# Antibody substitutions against a Rieske domain protein

How can an antibody grip a surface that mixes aromatic rings, charged side chains and exposed backbone? This site on a Rieske domain-containing protein from Clupeocephala spreads all three across helices, strands and loops, so a binder must cover nonpolar patches without stranding polar groups. Nothing here comes from an assay: all structures and effects on binding are a model's predictions.

Target sequence: MVHMSSEEETSRTSSSPSSPSSSSSLPTLHFIGKKEDIVRARRVTKLVNGCREVLVLYHQGQLYAMDTRCYHSGGDLQDGDIEEFNGRLCIVCPWHKYKITLAEGEGLYQAVENPTVKPLRTHWCSKGVKQRIHKVTENNGDVYVMLNDSIDPIESDIYQTEKYRTACFKVQPKVKSKKL

Starting antibody Fv: VH: EVQLVESGGGLVQPGGSLRLSCAASGFTFRLSLMNWVRQAPGKGLEWVGEIEPEFKDGTTHYAESVKGRFTISRDDSKNSLYLQMNSLKTEDTAVYYCAREPRPYPGRGGSPEYKSPWGQGTTVTVSS VL: DIVMTQTPLSLSVTPGQPASISCKSSQSYLDINEDMGINWVLQKPGQSPQRLIYEVSNRDSGVPDRFSGSGSGTDFTLKISRVEAEDVGVYYCMQNDPPITFGQGTKLEIK

Folding the sequences together gives this model.
């Protein structure tokens, strides 16, 4: 089945003195675990490269990887159900039932044509790519993820930022002992 | 305990300006979507606007009746929410409440706090 | 804007008896399968509003279990299994998609 293609825009790397370190832009594979363990568990969440929380899941013979937090409000997709909508396999966020295609990271919805008329008529639409999808590979029973490092912003990215991680901590560790 | 305390209300002439503040405590303000809601004398509740946490770039949405005149801001380091009101009209006369969205953005390892307090309100009177 | 319509607008209940308040939205969300974010808010006489129910059916912390919410699509209900004197006040439903809108309120009184 051929999905609607979206052009993936790759940005040119800048020519800076740190370019030799970016010459390692050859695919970096991050070890996730043994395939047999992932298949048994059906899904696993891993912190990849010290900075990105990735959900790896197994469904009907295929492995998928995506950002763990739903782009909408940060719901944990680890707890999402997998269902098919309009011929497309989706994970359904447990919070607000947003439907994210496993292969593309598109937000699917069933649009209401005229909300003032009953019975409601609907059709399937896509909000476009909203959840960052990562590549999964296997080698000798081991499962790896290659992070999707494209610079085009994707809404799920917000839950992978240092700003978000800092906000997740309780009050700054500084002691407020002074009286004013 | 979970508290929201509004301040800055008062009497102002039409066309004037006023700045309201909301001090928050006892919950994870920096993970919370915050709202301003108002209640005109003898009337029901009316949403004024919302603001996302700073980690979401403080994105705001406003009721049509206040767009272009009111500005919501926040300082997550001070657990404070603000409402700047400009070009005030007599129709803006109300008690103004701050309130948080019932479901905060998820934090690491913490229990979600689903208690959603409203403040005591601060009264704004716009009289010609 | 989504209009929220409450019925009844006034309700007089004998203590210990059940009460039910209906809230209807003028439209569903654009995605018909998305859960509508319906909250229920109580404003007791002379007090600030307090949330009772969020996301249709979830009780806020400290809210007695005699309060329950239900509904789907455009039709939502708040039920109080046994009304107590402390339950008097005005009940509002609200939908949580900006621009956020409230129902007109339902005044609950004790007979």
């Amino acid at each position: 089945m051929v999905h609607m293609s979206s052009e993936e825009e790759t940005s040119r790397t800048s020519s800076s003195p740190s370019s030799p370190s970016s010459s390692s832009s050859l695919p970096t594979l991050h070890f996730i675990g043994k395939k047999e363990d992932i298949v048994r568990a059906r899904r696993v969440t891993k912190l990849v490269n010290g900075c990105r929380e990735v959900l790896v899941l197994y469904h009907q013979g295929q492995l998928y990887a995506m950002d763990t937090r739903c782009y909408h409000s940060g719901g944990d997709l680890q707890d999402g159900d997998i269902e098919e909508f309009n011929g497309r396999l989706c994970i359904v966020c447990p919070w607000h039932k947003y439907k994210i295609t496993l292969a593309e990271g598109e937000g699917l919805y069933q649009a209401v044509e005229n909300p003032t008329v009953k019975p409601l008529r609907t059709h399937w639409c896509s909000k476009g790519v909203k959840q960052r999808i990562h590549k999964v590979t296997e080698n000798n029973g081991d499962v790896y993820v290659m992070l999707n490092d494209s610079i085009d912003p994707i809404e799920s990215d917000i839950y992978q930022t240092e700003k978000y991680r800092t906000a997740c901590f309780k009050v700054q560790p500084k002691v407020k002992s002074k009286k004013l | 305990e979970v508290q929201l305390v509004e301040s800055g209300g008062g009497l102002v002439q039409p066309g004037g300006s006023l700045r309201l503040s909301c001090a928050a405590s006892g919950f994870t303000f920096r993970l919370s979507l915050m709202n301003w809601v108002r209640q005109a004398p003898g009337k029901g509740l009316e949403w004024v606007g919302e603001i996302e946490p700073e980690f979401k770039d403080g994105t705001t949405h406003y009721a049509e009746s206040v767009k272009g005149r009111f500005t919501i801001s926040r300082d997550d380091s001070k657990n404070s929410l603000y409402l700047q009101m400009n070009s005030l009209k007599t129709e803006d006369t109300a008690v103004y409440y701050c309130a948080r969205e019932p479901r905060p953005y998820p934090g690491r390892g913490g229990s979600p706090e689903y208690k959603s307090p409203w403040g005591q309100g601060t009264t704004v009177t716009v009289s010609s | 804007d989504i209009v929220m319509t409450q019925t009844p607008l006034s309700l007089s209940v004998t203590p210990g008896q059940p009460a039910s308040i209906s809230c209807k939205s003028s439209q569903s969300y654009l995605d018909i399968n998305e859960d509508m974010g319906i909250n229920w808010v109580l404003q007791k006489p002379g007090q600030s509003p307090q949330r009772l129910i969020y996301e249709v059916s979830n009780r806020d912390s400290g809210v007695p279990d005699r309060f329950s919410g239900s509904g789907s699509g455009t039709d939502f209900t708040l039920k109080i299994s046994r009304v107590e004197a402390e339950d008097v006040g005005v009940y509002y439903c609200m939908q949580n998609d900006p621009p956020i809108t409230f129902g007109q309120g339902t005044k609950l009184e004790i007979k």

Numbering is sequential along each chain. Each variant is made from and compared with the parent, the best design so far.

## Variant 1

What does heavy-chain p.Arg30Tyr do in CDR-H1, where arginine lies against target Ala167 and Lys170 and hydrogen-bonds to their backbone?

Predicted affinity decreases. No reliable pose emerges, but a rigid ring may be unable to follow arginine's path to the backbone.

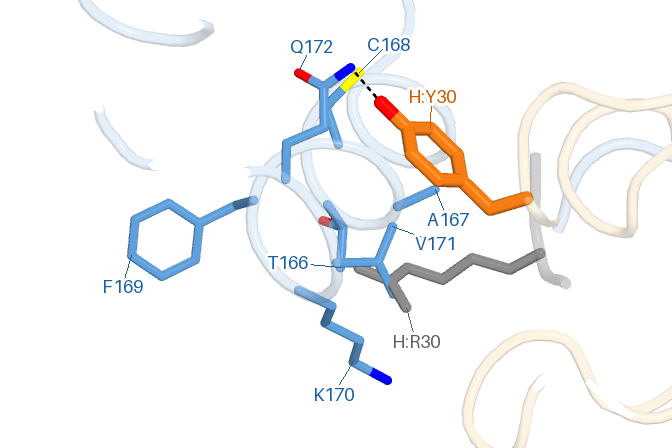
Heavy-chain p.Arg30Tyr near target Ala167 and Lys170, with the old side chain gray, the new one orange and target residues blue. Here and below, any dashes link polar atoms that lie close in one sampled model; some don't hold up in repeat predictions, and the text doesn't count them.

## Variant 2

Light-chain Glu34 in CDR-L1 touches and hydrogen-bonds to target Tyr98, so what follows from shortening it with p.Glu34Asp?

Predicted binding is essentially unchanged, and the parent stays. Aspartate keeps the hydrogen bond, suggesting that either acid serves, although contacts elsewhere with target Pro115 and Lys118 disappear.

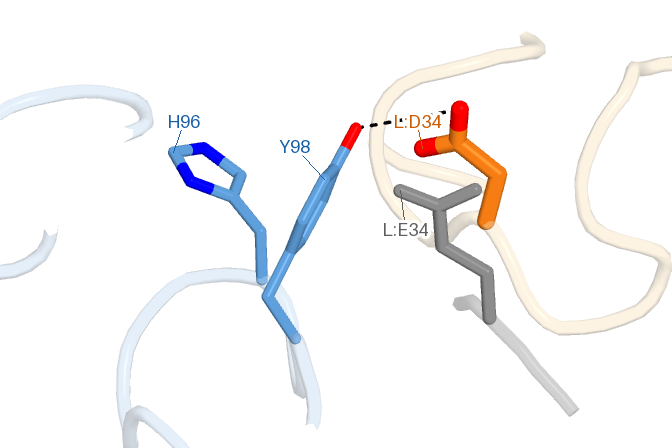
Light-chain p.Glu34Asp beside target His96 and Tyr98.

## Variant 3

How does light-chain p.Leu30Gln fare, given that this CDR-L1 leucine shares a backbone hydrogen bond with target Val112?

It is predicted to strengthen binding and becomes the parent. Glutamine makes no lasting target contact here, so the contacts do not explain the gain.

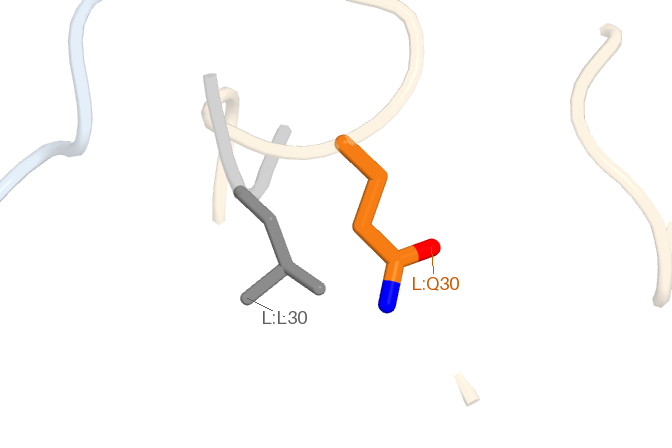
Light-chain p.Leu30Gln, with the old binder overlaid on the new pose.

## Variant 4

What happens when light-chain p.Met36Val replaces a CDR-L1 methionine resting against target His96?

Predicted affinity decreases sharply. The model cannot place the antibody reliably; perhaps short, branched valine lacks the reach and flexibility to meet the histidine.

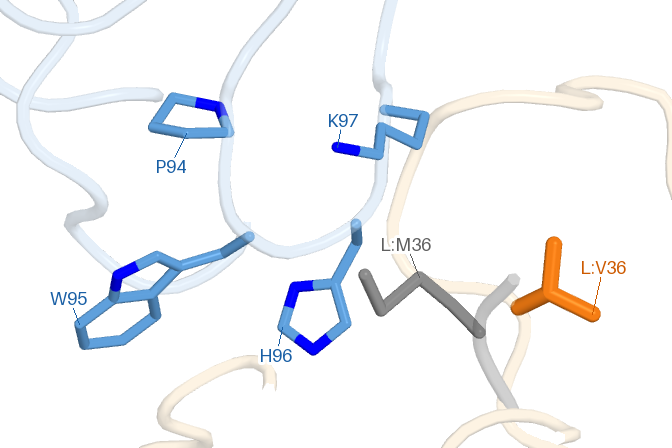
Light-chain p.Met36Val overlaid on the parent's pose, near target Trp95 and His96.

## Variant 5

What comes of combining heavy-chain p.Arg30Trp and p.Asp57Gln with light-chain p.Tyr29Gln? The arginine contacts target Ala167 and Lys170, the CDR-H2 aspartate forms a salt bridge with target Lys163, and the tyrosine grazes target Val112.

The calculation strongly disfavors the combination, and its pose is uncertain. Losing the charge pair may contribute, but no substitution can be singled out.

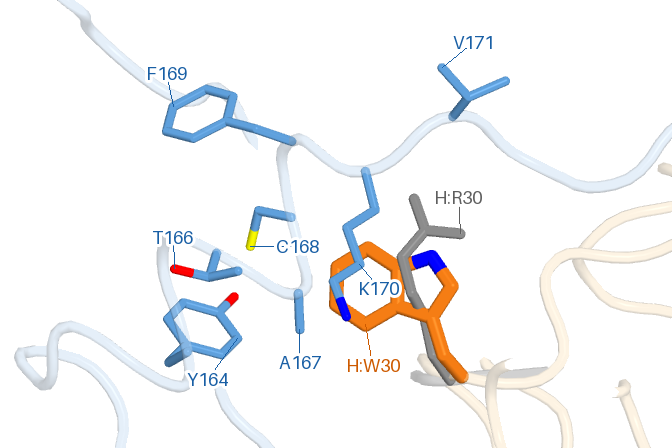
Heavy-chain p.Arg30Trp overlaid on the parent's pose, near target Ala167 and Lys170.

## Variant 6

Does heavy-chain p.Gly26Leu matter at a CDR-H1 position with no persistent target contact?

It is predicted to weaken binding. Leucine also finds no partner, while the pose shifts and heavy-chain interactions with target Ala167, Tyr159 and Arg69 are lost, despite a new light-chain contact with Val112. Glycine may permit a loop shape that leucine resists.

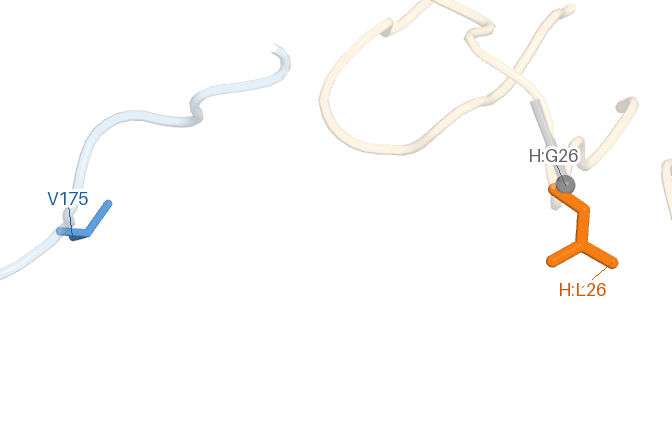
Heavy-chain p.Gly26Leu with target Val175.

## Variant 7

Heavy-chain Tyr105 in CDR-H3 sits against target Ser73 and Tyr159, so what does removing its hydroxyl with p.Tyr105Phe do?

Predicted binding is much weaker, with no dependable pose. The hydroxyl appears important, although the parent's contacts show no hydrogen bond to explain why.

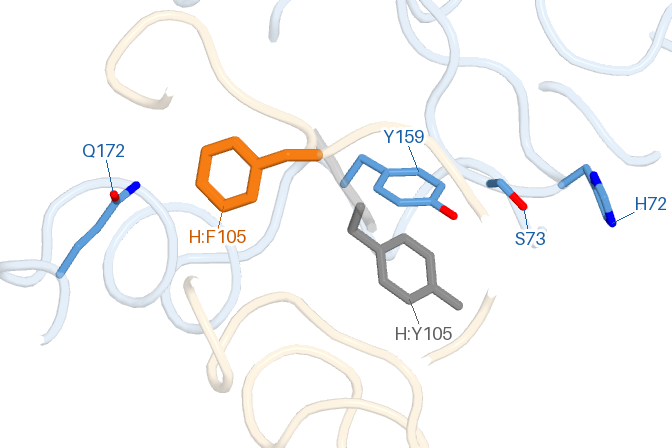
Heavy-chain p.Tyr105Phe overlaid on the parent's pose, near target Ser73 and Tyr159.

## Variant 8

What about heavy-chain p.Pro106Gly, where the CDR-H3 proline touches target Arg69, Gly74 and Trp95 and its backbone hydrogen-bonds to Tyr164?

Predicted affinity increases, making this the parent. In a shifted pose, the glycine backbone hydrogen-bonds to target Arg69 and the backbone of Ser73. Removing the ring frees an amide and loosens the loop, which probably allows this fit.

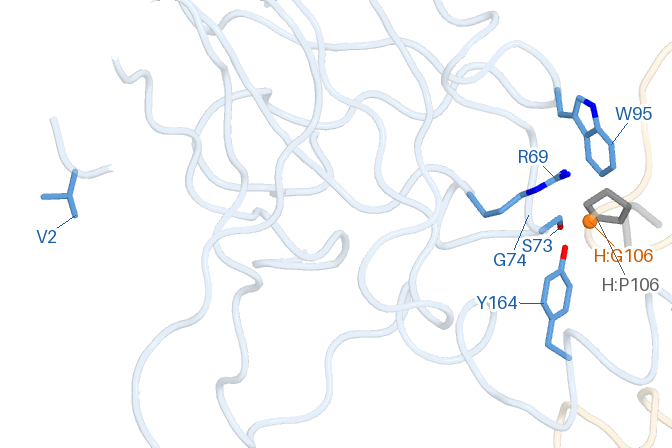
Heavy-chain p.Pro106Gly among target Arg69, Ser73, Trp95 and Tyr164.

## Variant 9

How does heavy-chain p.Glu54Trp fare in CDR-H2, where glutamate only brushes target Lys163?

It is predicted to diminish binding greatly. Tryptophan leans on that lysine, but the pose moves and heavy-chain Arg103 trades target Trp95 for His72. Added bulk or lost negative charge could be responsible.

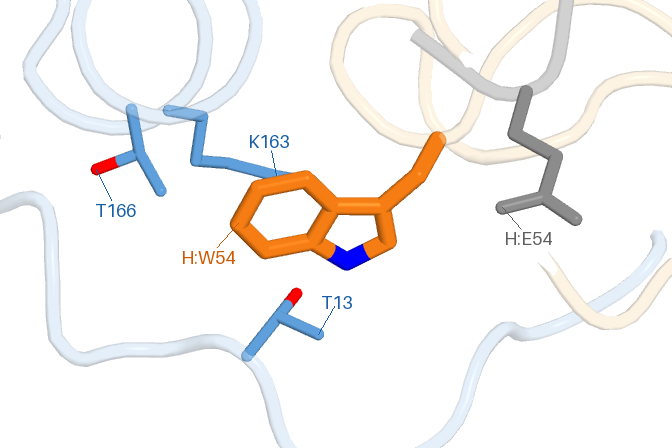
Heavy-chain p.Glu54Trp near target Lys163 and Thr166.

## Variant 10

What do heavy-chain p.Leu31Tyr, p.Glu54Tyr and p.Gly109Asp do together? The leucine nestles against target Tyr164, Ala167 and Cys168, while the glutamate and glycine skim target Lys163 and Trp95, respectively.

Predicted affinity decreases steeply. No trustworthy pose results; the new rings might crowd the target helix, but the individual effects cannot be separated.

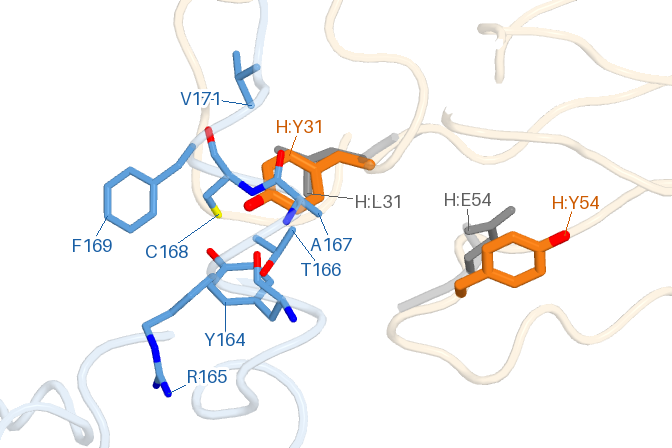
Heavy-chain p.Leu31Tyr and p.Glu54Tyr overlaid on the parent's pose, near target Tyr164 and Ala167.

## Variant 11

What if light-chain p.Gly37Arg adds a long side chain at a CDR-L1 position lacking any stable target contact?

Predicted binding stays about level, and the parent is retained. Arginine reaches target His96 as the pose shifts, but the cost of ordering a flexible, charged chain may offset that contact.

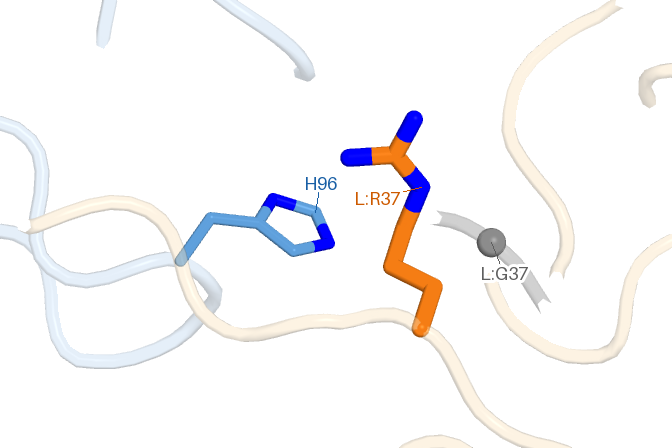
Light-chain p.Gly37Arg beside target His96.

## Variant 12

Light-chain Gln30 now shares a backbone hydrogen bond with target Val112, so what does reverting it with p.Gln30Leu do?

Predicted affinity hardly changes, and glutamine stays. Leucine makes the same bond, which needs no particular side chain. Glutamine's earlier advantage may depend on the surrounding design.

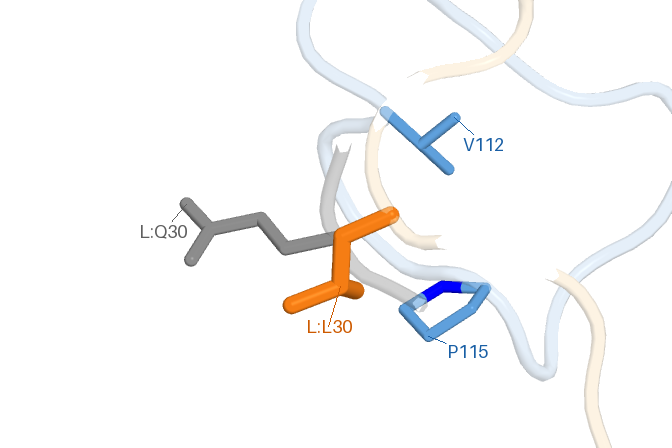
Light-chain p.Gln30Leu near target Val112 and Pro115.

## Variant 13

How do heavy-chain p.Arg30Ile and p.Leu31Tyr fare with light-chain p.Ser28Leu? The original heavy-chain pair covers target Tyr164, Ala167, Cys168 and Lys170, while the serine grazes target Pro115.

The set is heavily disfavored by the calculation and yields no settled pose. Isoleucine cannot reproduce arginine's side-chain hydrogen bond, and tyrosine may be too large, though neither cause is isolated.

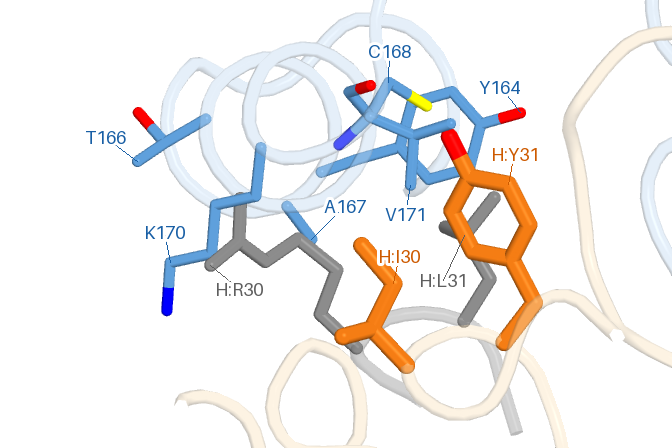
Heavy-chain p.Arg30Ile and p.Leu31Tyr near target Tyr164, Ala167 and Lys170.

## Variant 14

What follows from heavy-chain p.Pro104Met, at a CDR-H3 proline in faint contact with target Ser73 and Trp95?

Predicted binding is weaker. Methionine merely brushes Ser73, and the pose shifts, adding polar contacts elsewhere with target Gln172 and Lys118. This proline may serve mainly to shape the loop.

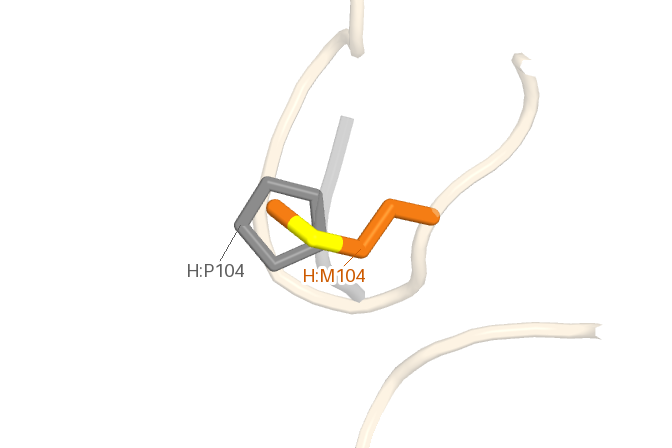
A close-up of heavy-chain p.Pro104Met.

## Variant 15

What results from heavy-chain p.Phe27Tyr and p.Arg30Ser plus light-chain p.Glu55Ala? The phenylalanine has no regular target partner, the arginine contacts target Ala167 and Lys170, and the CDR-L2 glutamate hydrogen-bonds to target His96.

Together they are predicted to boost binding, and all enter the parent. Serine hydrogen-bonds to the target Ala167 backbone, while the new tyrosine and alanine make no sustained contact. In the shifted pose, heavy-chain Arg103 meets target His96 and heavy-chain Pro112 meets target Trp95. This resettling may explain the gain, which belongs to the whole set.

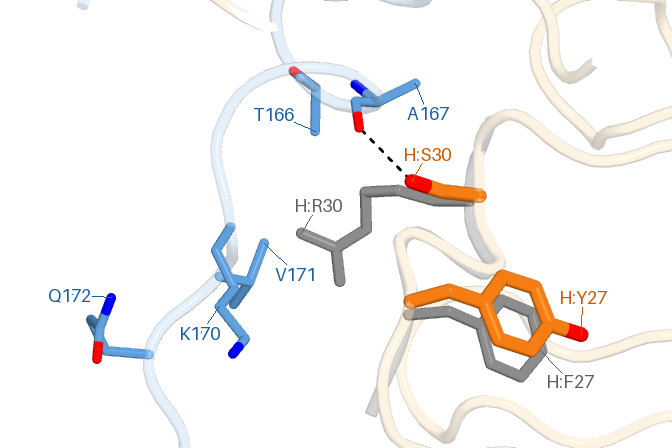
Heavy-chain p.Arg30Ser and p.Phe27Tyr near target Ala167 and Lys170.

## Variant 16

What does heavy-chain p.Leu31Val do where leucine spans target Tyr164, Ala167 and Cys168?

It is predicted to weaken binding severely. Valine keeps Ala167 and Cys168 but loses Tyr164, and the pose shifts. Leucine's extra length seems necessary to reach the ring.

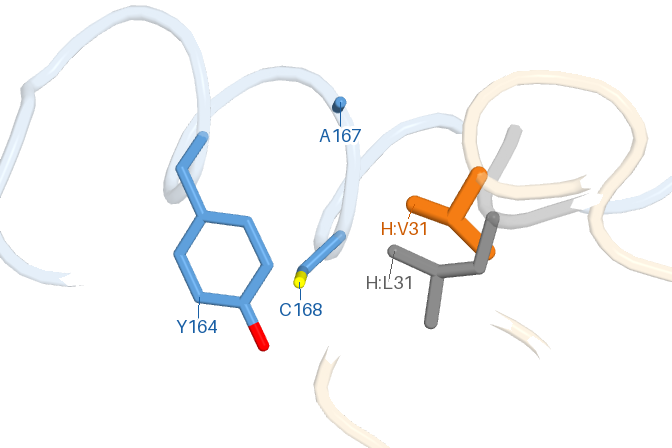
Heavy-chain p.Leu31Val beside target Tyr164, Ala167 and Cys168.

## Variant 17

How do heavy-chain p.Ser30Ala and p.Arg103Lys combine with light-chain p.Asp31Arg? The serine and arginine hydrogen-bond to the target backbone at Ala167 and Trp95, respectively, and the aspartate touches target Tyr109.

Predicted affinity decreases, so the parent stands. Lysine preserves its hydrogen bond, alanine does not, and the new arginine approaches target Lys127. The missing bond and charge repulsion are both plausible causes.

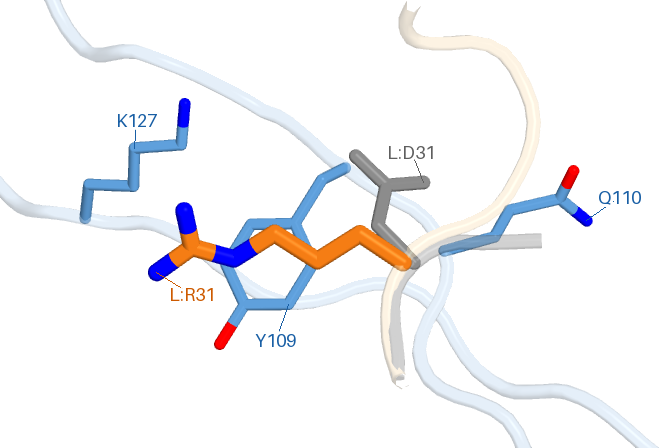
Light-chain p.Asp31Arg near target Tyr109, Gln110 and Lys127.

## Which design ranks highest?

Variant 15 does, with predicted binding far stronger than that of the start. It carries heavy-chain p.Phe27Tyr, p.Arg30Ser and p.Pro106Gly, and light-chain p.Leu30Gln and p.Glu55Ala.

Final sequence: VH: EVQLVESGGGLVQPGGSLRLSCAASGYTFSLSLMNWVRQAPGKGLEWVGEIEPEFKDGTTHYAESVKGRFTISRDDSKNSLYLQMNSLKTEDTAVYYCAREPRPYGGRGGSPEYKSPWGQGTTVTVSS VL: DIVMTQTPLSLSVTPGQPASISCKSSQSYQDINEDMGINWVLQKPGQSPQRLIYAVSNRDSGVPDRFSGSGSGTDFTLKISRVEAEDVGVYYCMQNDPPITFGQGTKLEIK

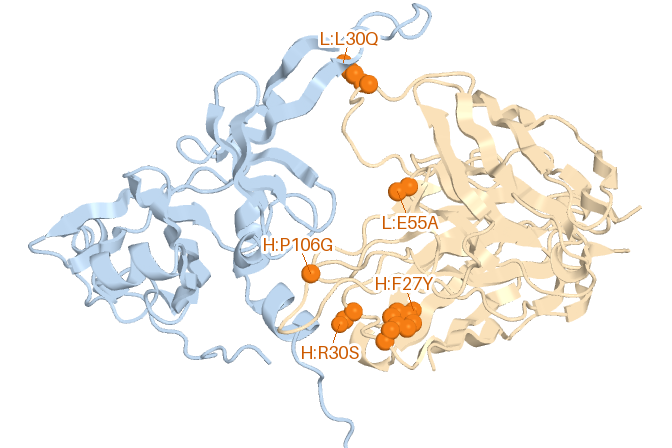
The final complex, with the target pale blue, the binder pale orange and side chains that differ from the start as orange spheres.

## What does this target want from a binder?

Along the target's helices, the predictions favor closely fitted nonpolar side chains: heavy-chain Leu31 against target Tyr164, Ala167 and Cys168, and heavy-chain Phe55 across the patch from target Ile158 to Ala167. Beside them, heavy-chain Asp57 pairs with target Lys163, and heavy-chain position 30 suits a hydrogen-bond donor such as serine.

At the target's loops, the favored heavy chain has Arg103 bonding to the target Trp95 backbone, followed by rigid Pro104, hydroxyl-bearing Tyr105 and flexible Gly106. The light chain meets the target's strands through backbone hydrogen bonds from Gln30 and Ile32, nonpolar contact from Ile32, and an acid at position 34 facing target Tyr98.

The predictions disfavor shortening heavy-chain Leu31 or light-chain Met36 to valine, placing aromatic rings at heavy-chain positions 30 or 54, and removing the heavy-chain Tyr105 hydroxyl. They also favor keeping heavy-chain Gly26 and Pro104, even though these residues make little or no side-chain contact with the target.